Engineer: The target is Cytosolic iron-sulfur assembly component 2B.

Target sequence: MVGGSQLENANPLIYRRAGERQVTAQEEDEDAPDRIDDREIFDLIRCINDPEHPLTLEELNVVEEIRVKVSDEESTVAVEFTPTIPHCSMATLIGLSIKVKLLRSLAERFKVDVHITPGTHASEHAVNKQLADTERVAAALENSHLLEVVNQCLSARSSA

Starting binder: SIDNLSEEEMRDILKSIAELYEDDFSEEQLEEMIEEGMEQYRNGVSGYRVILNMFPLANRRAQ

Folding the sequences together gives this model.
């Protein structure tokens, strides 16, 4: 009886409707997108792979749930990430991977701010400046091969 | 795939990365960074490593 994978495909939809009885009576949310919180944002970024190690950002403590700040009302998401060493050479690429993942996963109304945890990296200001320029980041990622490097961080957990 | 890129394609990637730093470096400095990466590529460094090496170099030159 190992193949008893009767998948529970009703979970997400039923959960939303069943769990919102009181809310639906008083909240007239026509666009009905899920409200997001810091746990959901953390879940989006925790499995991103480090560019140089076969480890995820969560496993390296680069991202932590407590350093995610979300305001659904203001449509803002801010993520602080902490490079493993003060001279981590991959800090910009890590930040780009986080920003791309969130921009792809969230409604267009959200402003995504990704920056280094203050005081934890020698090039903190340069990296943060690069990550804050959303238009320049988008222009750089129009190169499909550079985007492929980012996608490698986003898609596969290194298990070897 | 990144492992089999022509020199032209690799240069385009390095240029795209360099554009992140256009406010911090002159065009001549950015070209120098790109050419350093291309020299690595011609010397047999993998495309993935050449691309990764572009990030640390540019970050150290930023103020």
């Amino acid at each position: 009886m190992v193949g008893g994978s009767q998948l529970e495909n009703a979970n997400p939809l039923i959960y939303r409707r069943a769990g919102e009885r009181q809310v639906t009576a008083q909240e007239e949310d026509e666009d009905a997108p899920d409200r997001i919180d810091d746990r959901e944002i953390f879940d989006l970024i925790r499995c991103i792979n480090d560019p140089e190690h076969p480890l995820t950002l969560e496993e390296l403590n680069v991202v932590e749930e407590i350093r995610v700040k979300v305001s659904d009302e203001e449509s803002t998401v801010a993520v602080e990430f902490t490079p493993t060493i003060p001279h981590c050479s991959m800090a910009t690429l890590i930040g780009l991977s986080i920003k791309v993942k969130l921009l792809r996963s969230l409604a267009e109304r959200f402003k995504v701010d990704v920056h280094i945890t203050p005081g934890t990296h020698a090039s903190e200001h340069a990296v943060n400046k690069q990550l804050a320029d959303t238009e320049r980041v988008a222009a750089a990622l129009e190169n499909s091969h550079l985007l492929e490097v980012v996608n490698q961080c986003l898609s596969a957990r290194s298990s070897a | 795939s990144i492992d089999n890129l022509s020199e032209e394609e690799m240069r385009d990637i390095l240029k795209s990365i360099a554009e992140l730093y256009e406010d911090d470096f002159s065009e001549e400095q950015l070209e120098e960074m790109i050419e350093e990466g291309m020299e690595q590529y011609r010397n047999g460094v993998s495309g993935y490593r050449v691309i990764l090496n572009m990030f640390p170099l540019a970050n150290r030159r930023a103020q």

All structures and outcomes here are computed predictions, unconfirmed by experiment.

In the binder's third helix, L52 rests against target M90, and F55 against target T92, L93 and L96. Would you expect L52→V with F55→W to push affinity up or down?

Analyst: Down, by prediction. The variant has no reliable pose, so its contacts are unknown. A shorter side chain beside a bulkier ring may fit this largely nonpolar patch poorly.

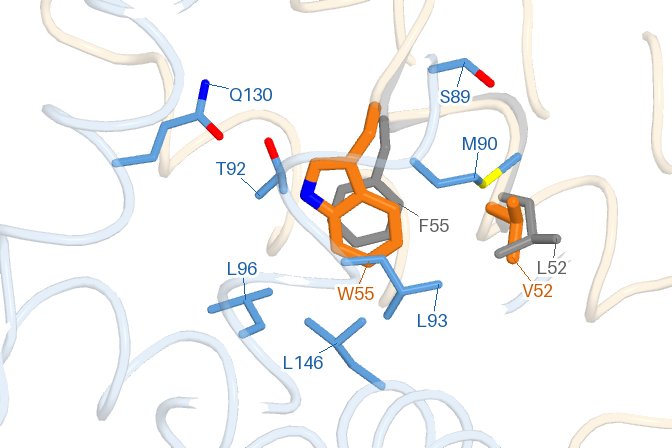
L52→V and F55→W near target M90, T92, L93 and L96, with old side chains gray, new ones orange and target residues blue. The close-ups each come from a single predicted structure, whose polar contacts are dashed; some don't hold up in repeat predictions, and the text doesn't count them.

Engineer: Binder I51, in the same helix, touches target V149. Does I51→G with L52→V leave predicted affinity intact?

Analyst: No, it drops sharply, again without a trustworthy pose. Glycine removes the side chain and tends to loosen helices, so both packing and fold may suffer.

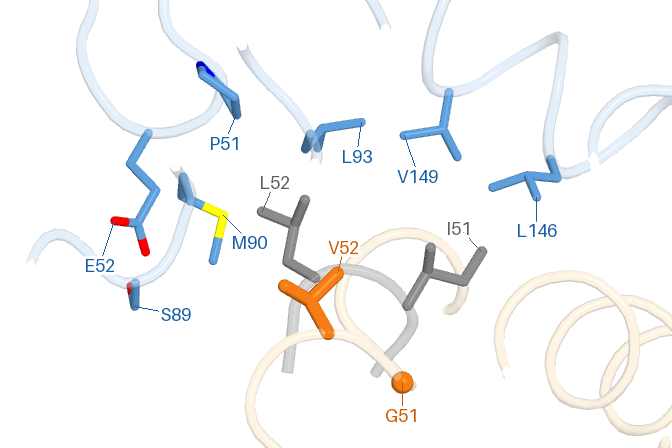
I51→G and L52→V, overlaid on the earlier pose near target M90 and V149.

Engineer: Assume I13→A and A62→L are introduced. I13, in the first helix, contacts target H145 and L146; A62, ending the third, has no steady partner. Is binding predicted to drop?

Analyst: No, it's predicted to rise greatly, making this the best design so far. A13 only grazes target N143 and H145, while L62 reaches target A126. Binder F55 gains target L146, and binder I2 and I51 gain H145, though binder R49 loses its salt bridge to target E52. Less bulk at 13 may let neighbors settle while leucine extends the interface, but their contributions can't be separated.

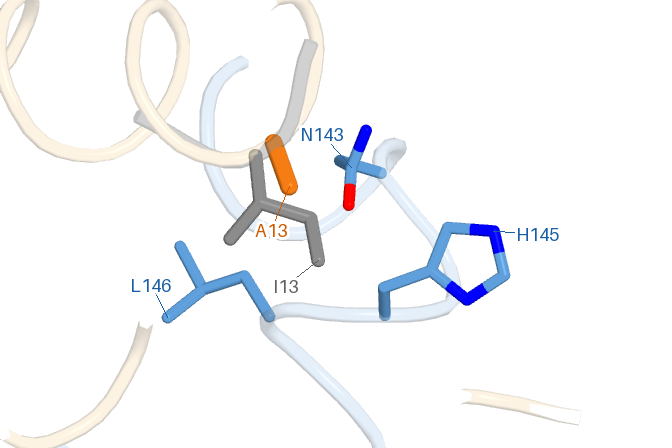
I13→A beside target N143, H145 and L146.

Engineer: With both carried forward, third-helix Y48 lies against target V149 and Q152. Which way does Y48→Q push predicted affinity?

Analyst: Neither direction, it seems, so tyrosine stays. Q48 hydrogen-bonds to target Q152, and binder L52 trades target M90 for V149. These contacts may offset the missing ring.

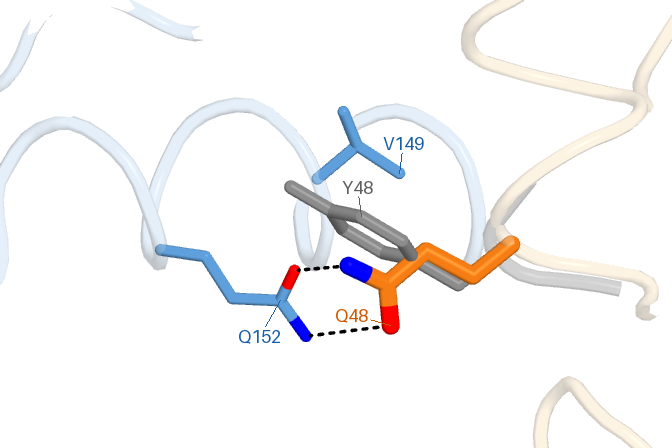
Y48→Q beside target V149 and Q152.

Engineer: Binder F55 now meets target T92, L93, L96 and L146. Does F55→Y preserve modelled affinity?

Analyst: No, it falls steeply. Tyrosine keeps T92 and L93 but loses L96 and L146, and binder Q63 loses a hydrogen bond to target S123. The added hydroxyl is probably costly to bury among leucines.

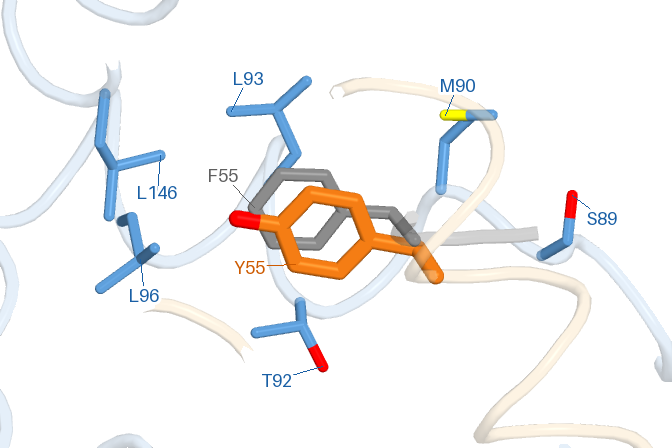
F55→Y among target T92, L93, L96 and L146.

Engineer: Suppose I51→F is introduced, where isoleucine touches target H145, L146 and V149. Is binding predicted to drop?

Analyst: Yes, by a lot. Phenylalanine touches the same residues, but binder F55 loses target L146. The larger ring may crowd its neighbor a helical turn away.

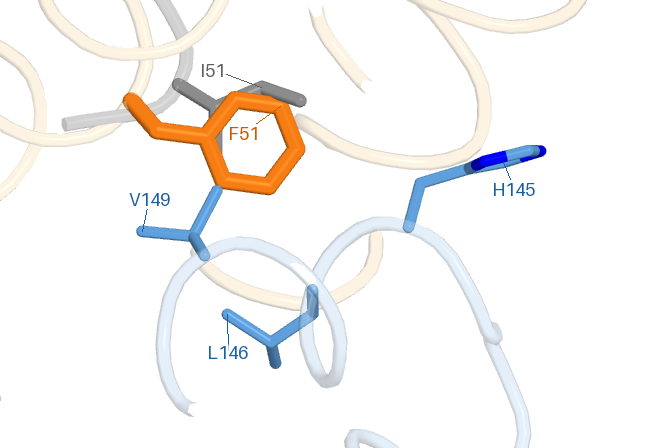
I51→F against target H145, L146 and V149.

Engineer: Binder L5, in the opening loop, contacts target H145, and first-helix Y21 contacts target Q130. I'd welcome your view on whether L5→Y with Y21→E moves affinity up or down.

Analyst: Far down, the prediction says. No dependable pose emerges to explain it. Extra bulk in the loop or exchanging a ring for a charge could be responsible.

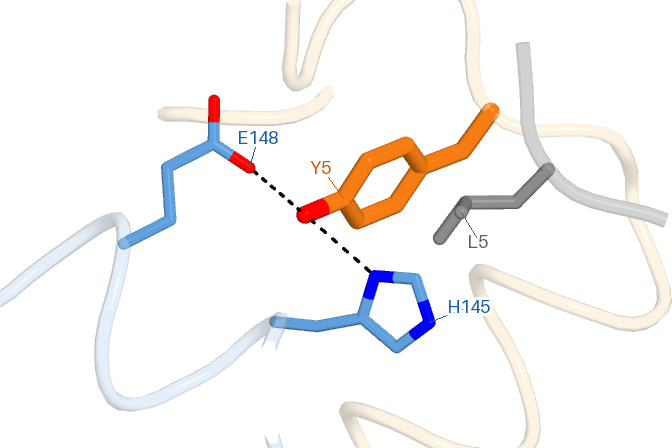
L5→Y near target H145 and E148.

Engineer: Third-helix P56 sits against target loop residues S89 and M90. Does P56→V leave expected affinity intact?

Analyst: Yes, it's about level, and proline stays. Valine touches the same pair, suggesting that another compact nonpolar side chain can do this job.

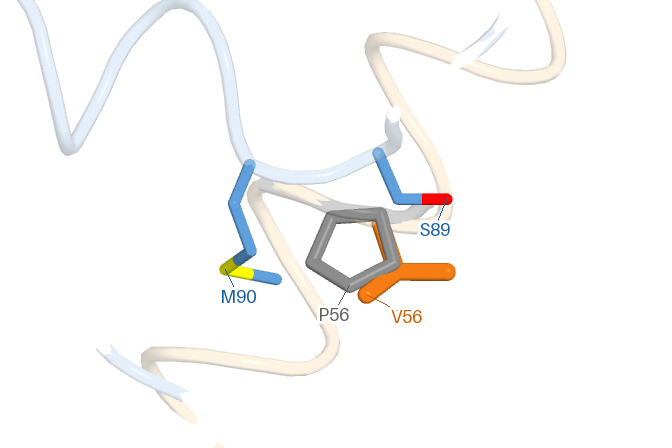
P56→V beside target S89 and M90.

Engineer: Assume Y48→L and L52→V come together, replacing the tyrosine on target V149 and Q152 and the leucine on target M90. Is binding predicted to weaken?

Analyst: Yes, substantially. L48 keeps only V149, while V52 touches target M90 and L93. Leucine can't hydrogen-bond as tyrosine or glutamine can, and valine is shorter than leucine and less comfortable in helices. Each variant carrying L52→V has fared worse, but none isolates it.

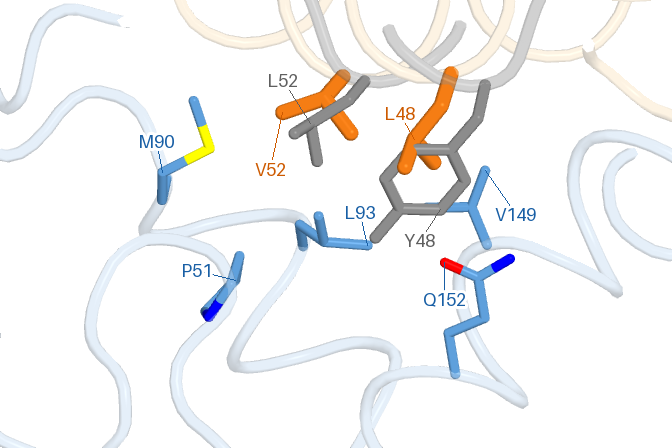
Y48→L and L52→V near target M90, L93, V149 and Q152.

Engineer: Binder L52 touches target M90, and F55 occupies the target's leucine-rich patch. Does L52→M with F55→V raise or lower predicted affinity?

Analyst: It lowers it greatly, leaving the pose uncertain. Valine probably can't span the space the ring fills, although methionine may contribute too.

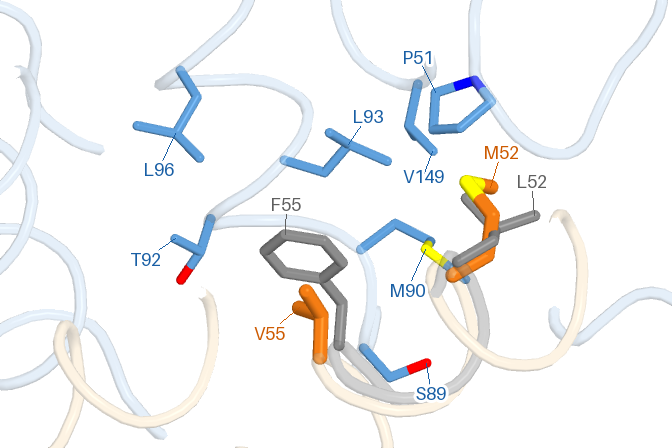
L52→M and F55→V near target M90, T92, L93 and L96.

Engineer: First-helix S16 contacts target A140 and N143, and binder P56 contacts target S89 and M90. Do S16→A and P56→A leave modelled affinity unchanged?

Analyst: No, it increases, and this becomes the best design so far. A16 keeps both partners, while A56 only brushes its pair. Binder Y48 gains a hydrogen bond to the backbone of target P51, and binder I2 gains target V149 and a backbone hydrogen bond with E148. Alanine favors helices, so either mutation might steady the binder.

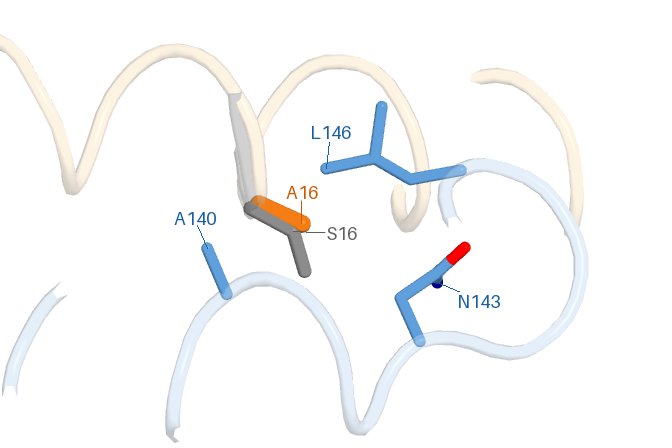
S16→A beside target A140 and N143.

Engineer: Suppose S1→N and K15→R are added to that design. The binder's terminal S1 skims target E148, and first-helix K15 has no lasting contact. Is binding predicted to drop?

Analyst: No, it's predicted to stay level, and neither is kept. N1 still skims E148 and R15 finds no steady partner, so both positions seem peripheral.

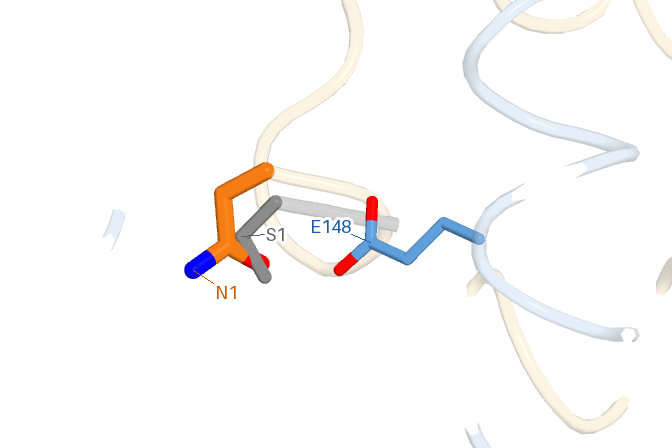
S1→N near target E148.

Engineer: Third-helix N59 touches target S89 and hydrogen-bonds to S123 and the C88 backbone. Binder F55 still meets target T92 and the leucines. Which way would you expect F55→H with N59→E to move affinity?

Analyst: Sharply down, in the prediction. H55 makes only glancing contacts, though E59 forms hydrogen bonds with target T92 and the backbone at A91 and T92. Polar histidine probably serves the leucine patch poorly, but burying glutamate's charge could also cost something.

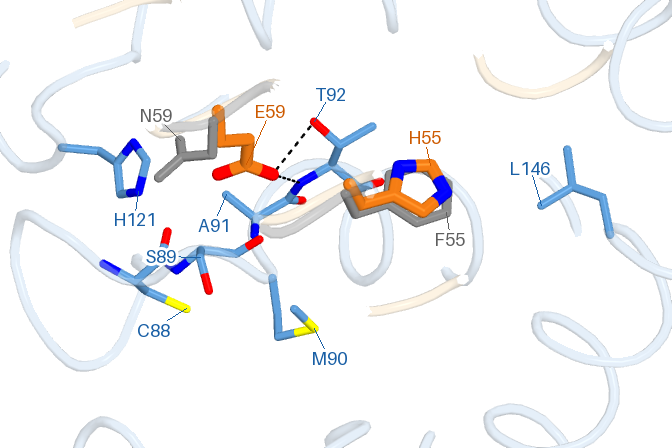
F55→H and N59→E near target C88, S89, A91, T92 and L146.

Engineer: In the binder's opening loop, I2 touches target H145, E148 and V149, with a backbone hydrogen bond to E148. Does I2→N keep predicted affinity intact?

Analyst: Yes, roughly, and isoleucine stays. Asparagine loses V149 but keeps the other contacts and adds hydrogen bonds to target H145, plausibly an even trade.

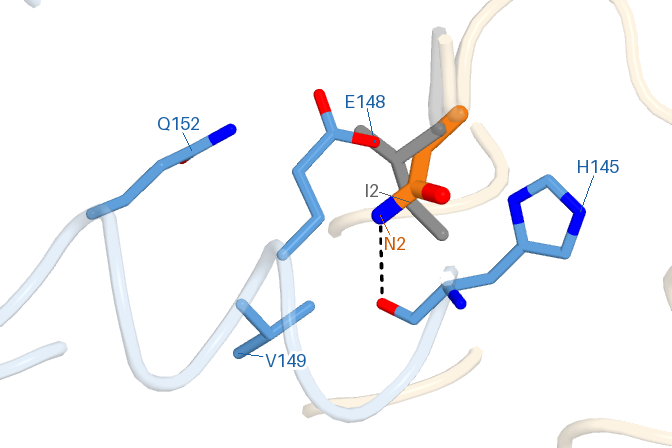
I2→N beside target H145, E148 and V149.

Engineer: Assume E19→I is introduced in the first helix, where glutamate lightly touches target R136, A139 and A140. Is binding predicted to fall?

Analyst: No, it's predicted to rise, and I19 joins the best design so far. It nestles against all three and makes a backbone hydrogen bond to R136, while binder E22 gains a salt bridge with that arginine. The alanines and arginine's hydrocarbon stem likely suit a nonpolar partner.

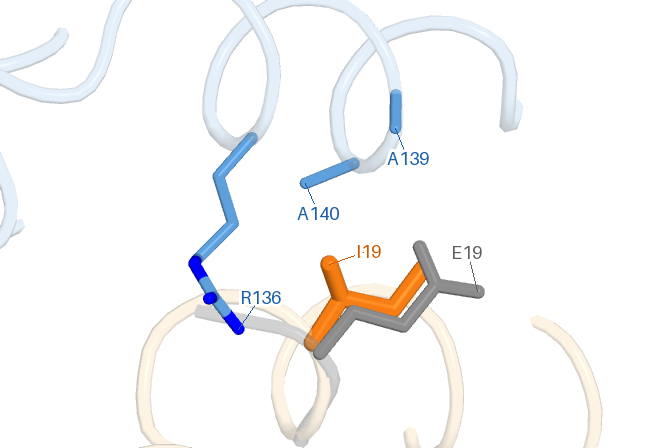
E19→I against target R136, A139 and A140.

Engineer: With I19 present, binder F55 still contacts target T92, L93, L96 and L146. Does F55→Y push predicted affinity up or down here?

Analyst: Down, though less steeply than before. Tyrosine keeps those partners this time, but binder I19 and E22 lose their polar links to target R136, and binder Q63 again loses its bond to target S123. Lost leucine contact therefore can't explain both results; a poorly accommodated hydroxyl could.

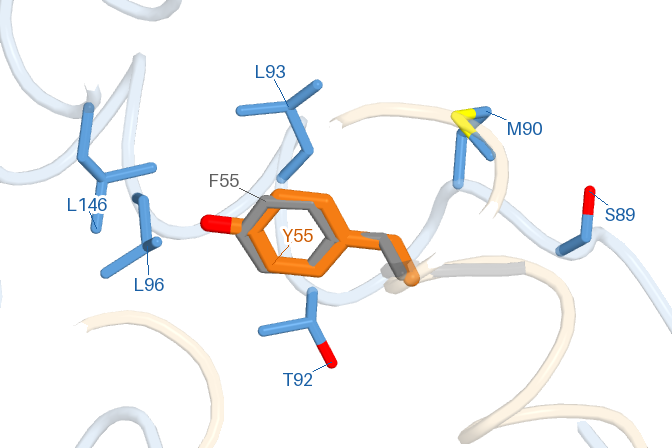
F55→Y among target T92, L93, L96 and L146.

Engineer: In the first helix, A13 grazes target N143 and H145, while Y21 hydrogen-bonds to target T92 and leans on Q130. Does A13→Q with Y21→T preserve expected affinity?

Analyst: No, it drops heavily. Q13 hydrogen-bonds to N143 and contacts H145, but T21 loses T92 and scarcely reaches Q130. Binder A16 also loses target A140. Renewed bulk at 13, lost reach at 21, or both may be the cause.

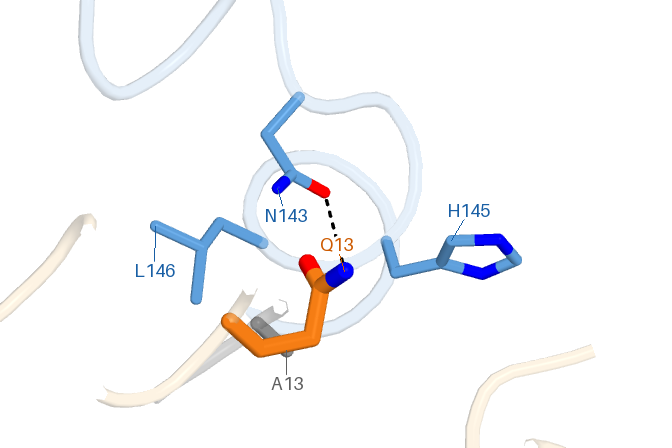
A13→Q beside target N143, H145 and L146.

Engineer: Which design ranks best overall?

Analyst: The one carrying I13→A, S16→A, E19→I, P56→A and A62→L. It is predicted to bind far better than the start, with a confidently modelled interface.

Final binder: SIDNLSEEEMRDALKAIAILYEDDFSEEQLEEMIEEGMEQYRNGVSGYRVILNMFALANRRLQ

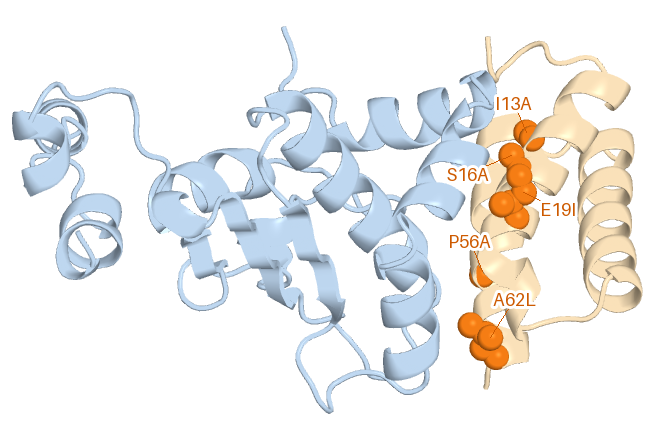
The final complex, with the target pale blue, the binder pale orange and side chains that differ from the start as orange spheres.

Engineer: What does this target want from a binder?

Analyst: The predictions favor a closely fitted nonpolar face on the third helix: F55 against target T92, L93, L96 and L146, I51 against V149, and L52 against P51, M90 and L93. On the first helix, they favor nonpolar I19 and L20 around target A140, with binder Y21 reaching target T92 and Q130. Salt bridges flank these, from binder E22 and D23 to target R136 and from binder R49 to target E52.

Alanines at binder positions 13, 16 and 56 and leucine at 62 are favored, though only as paired mutations. Position 48 accepts tyrosine or glutamine, both able to hydrogen-bond, and position 2 accepts isoleucine or asparagine.

The clearest things to avoid are tyrosine at 55 and phenylalanine at 51. Paired mutations also caution against other replacements for F55, glycine at 51, valine at 52 and losing the ring at 21.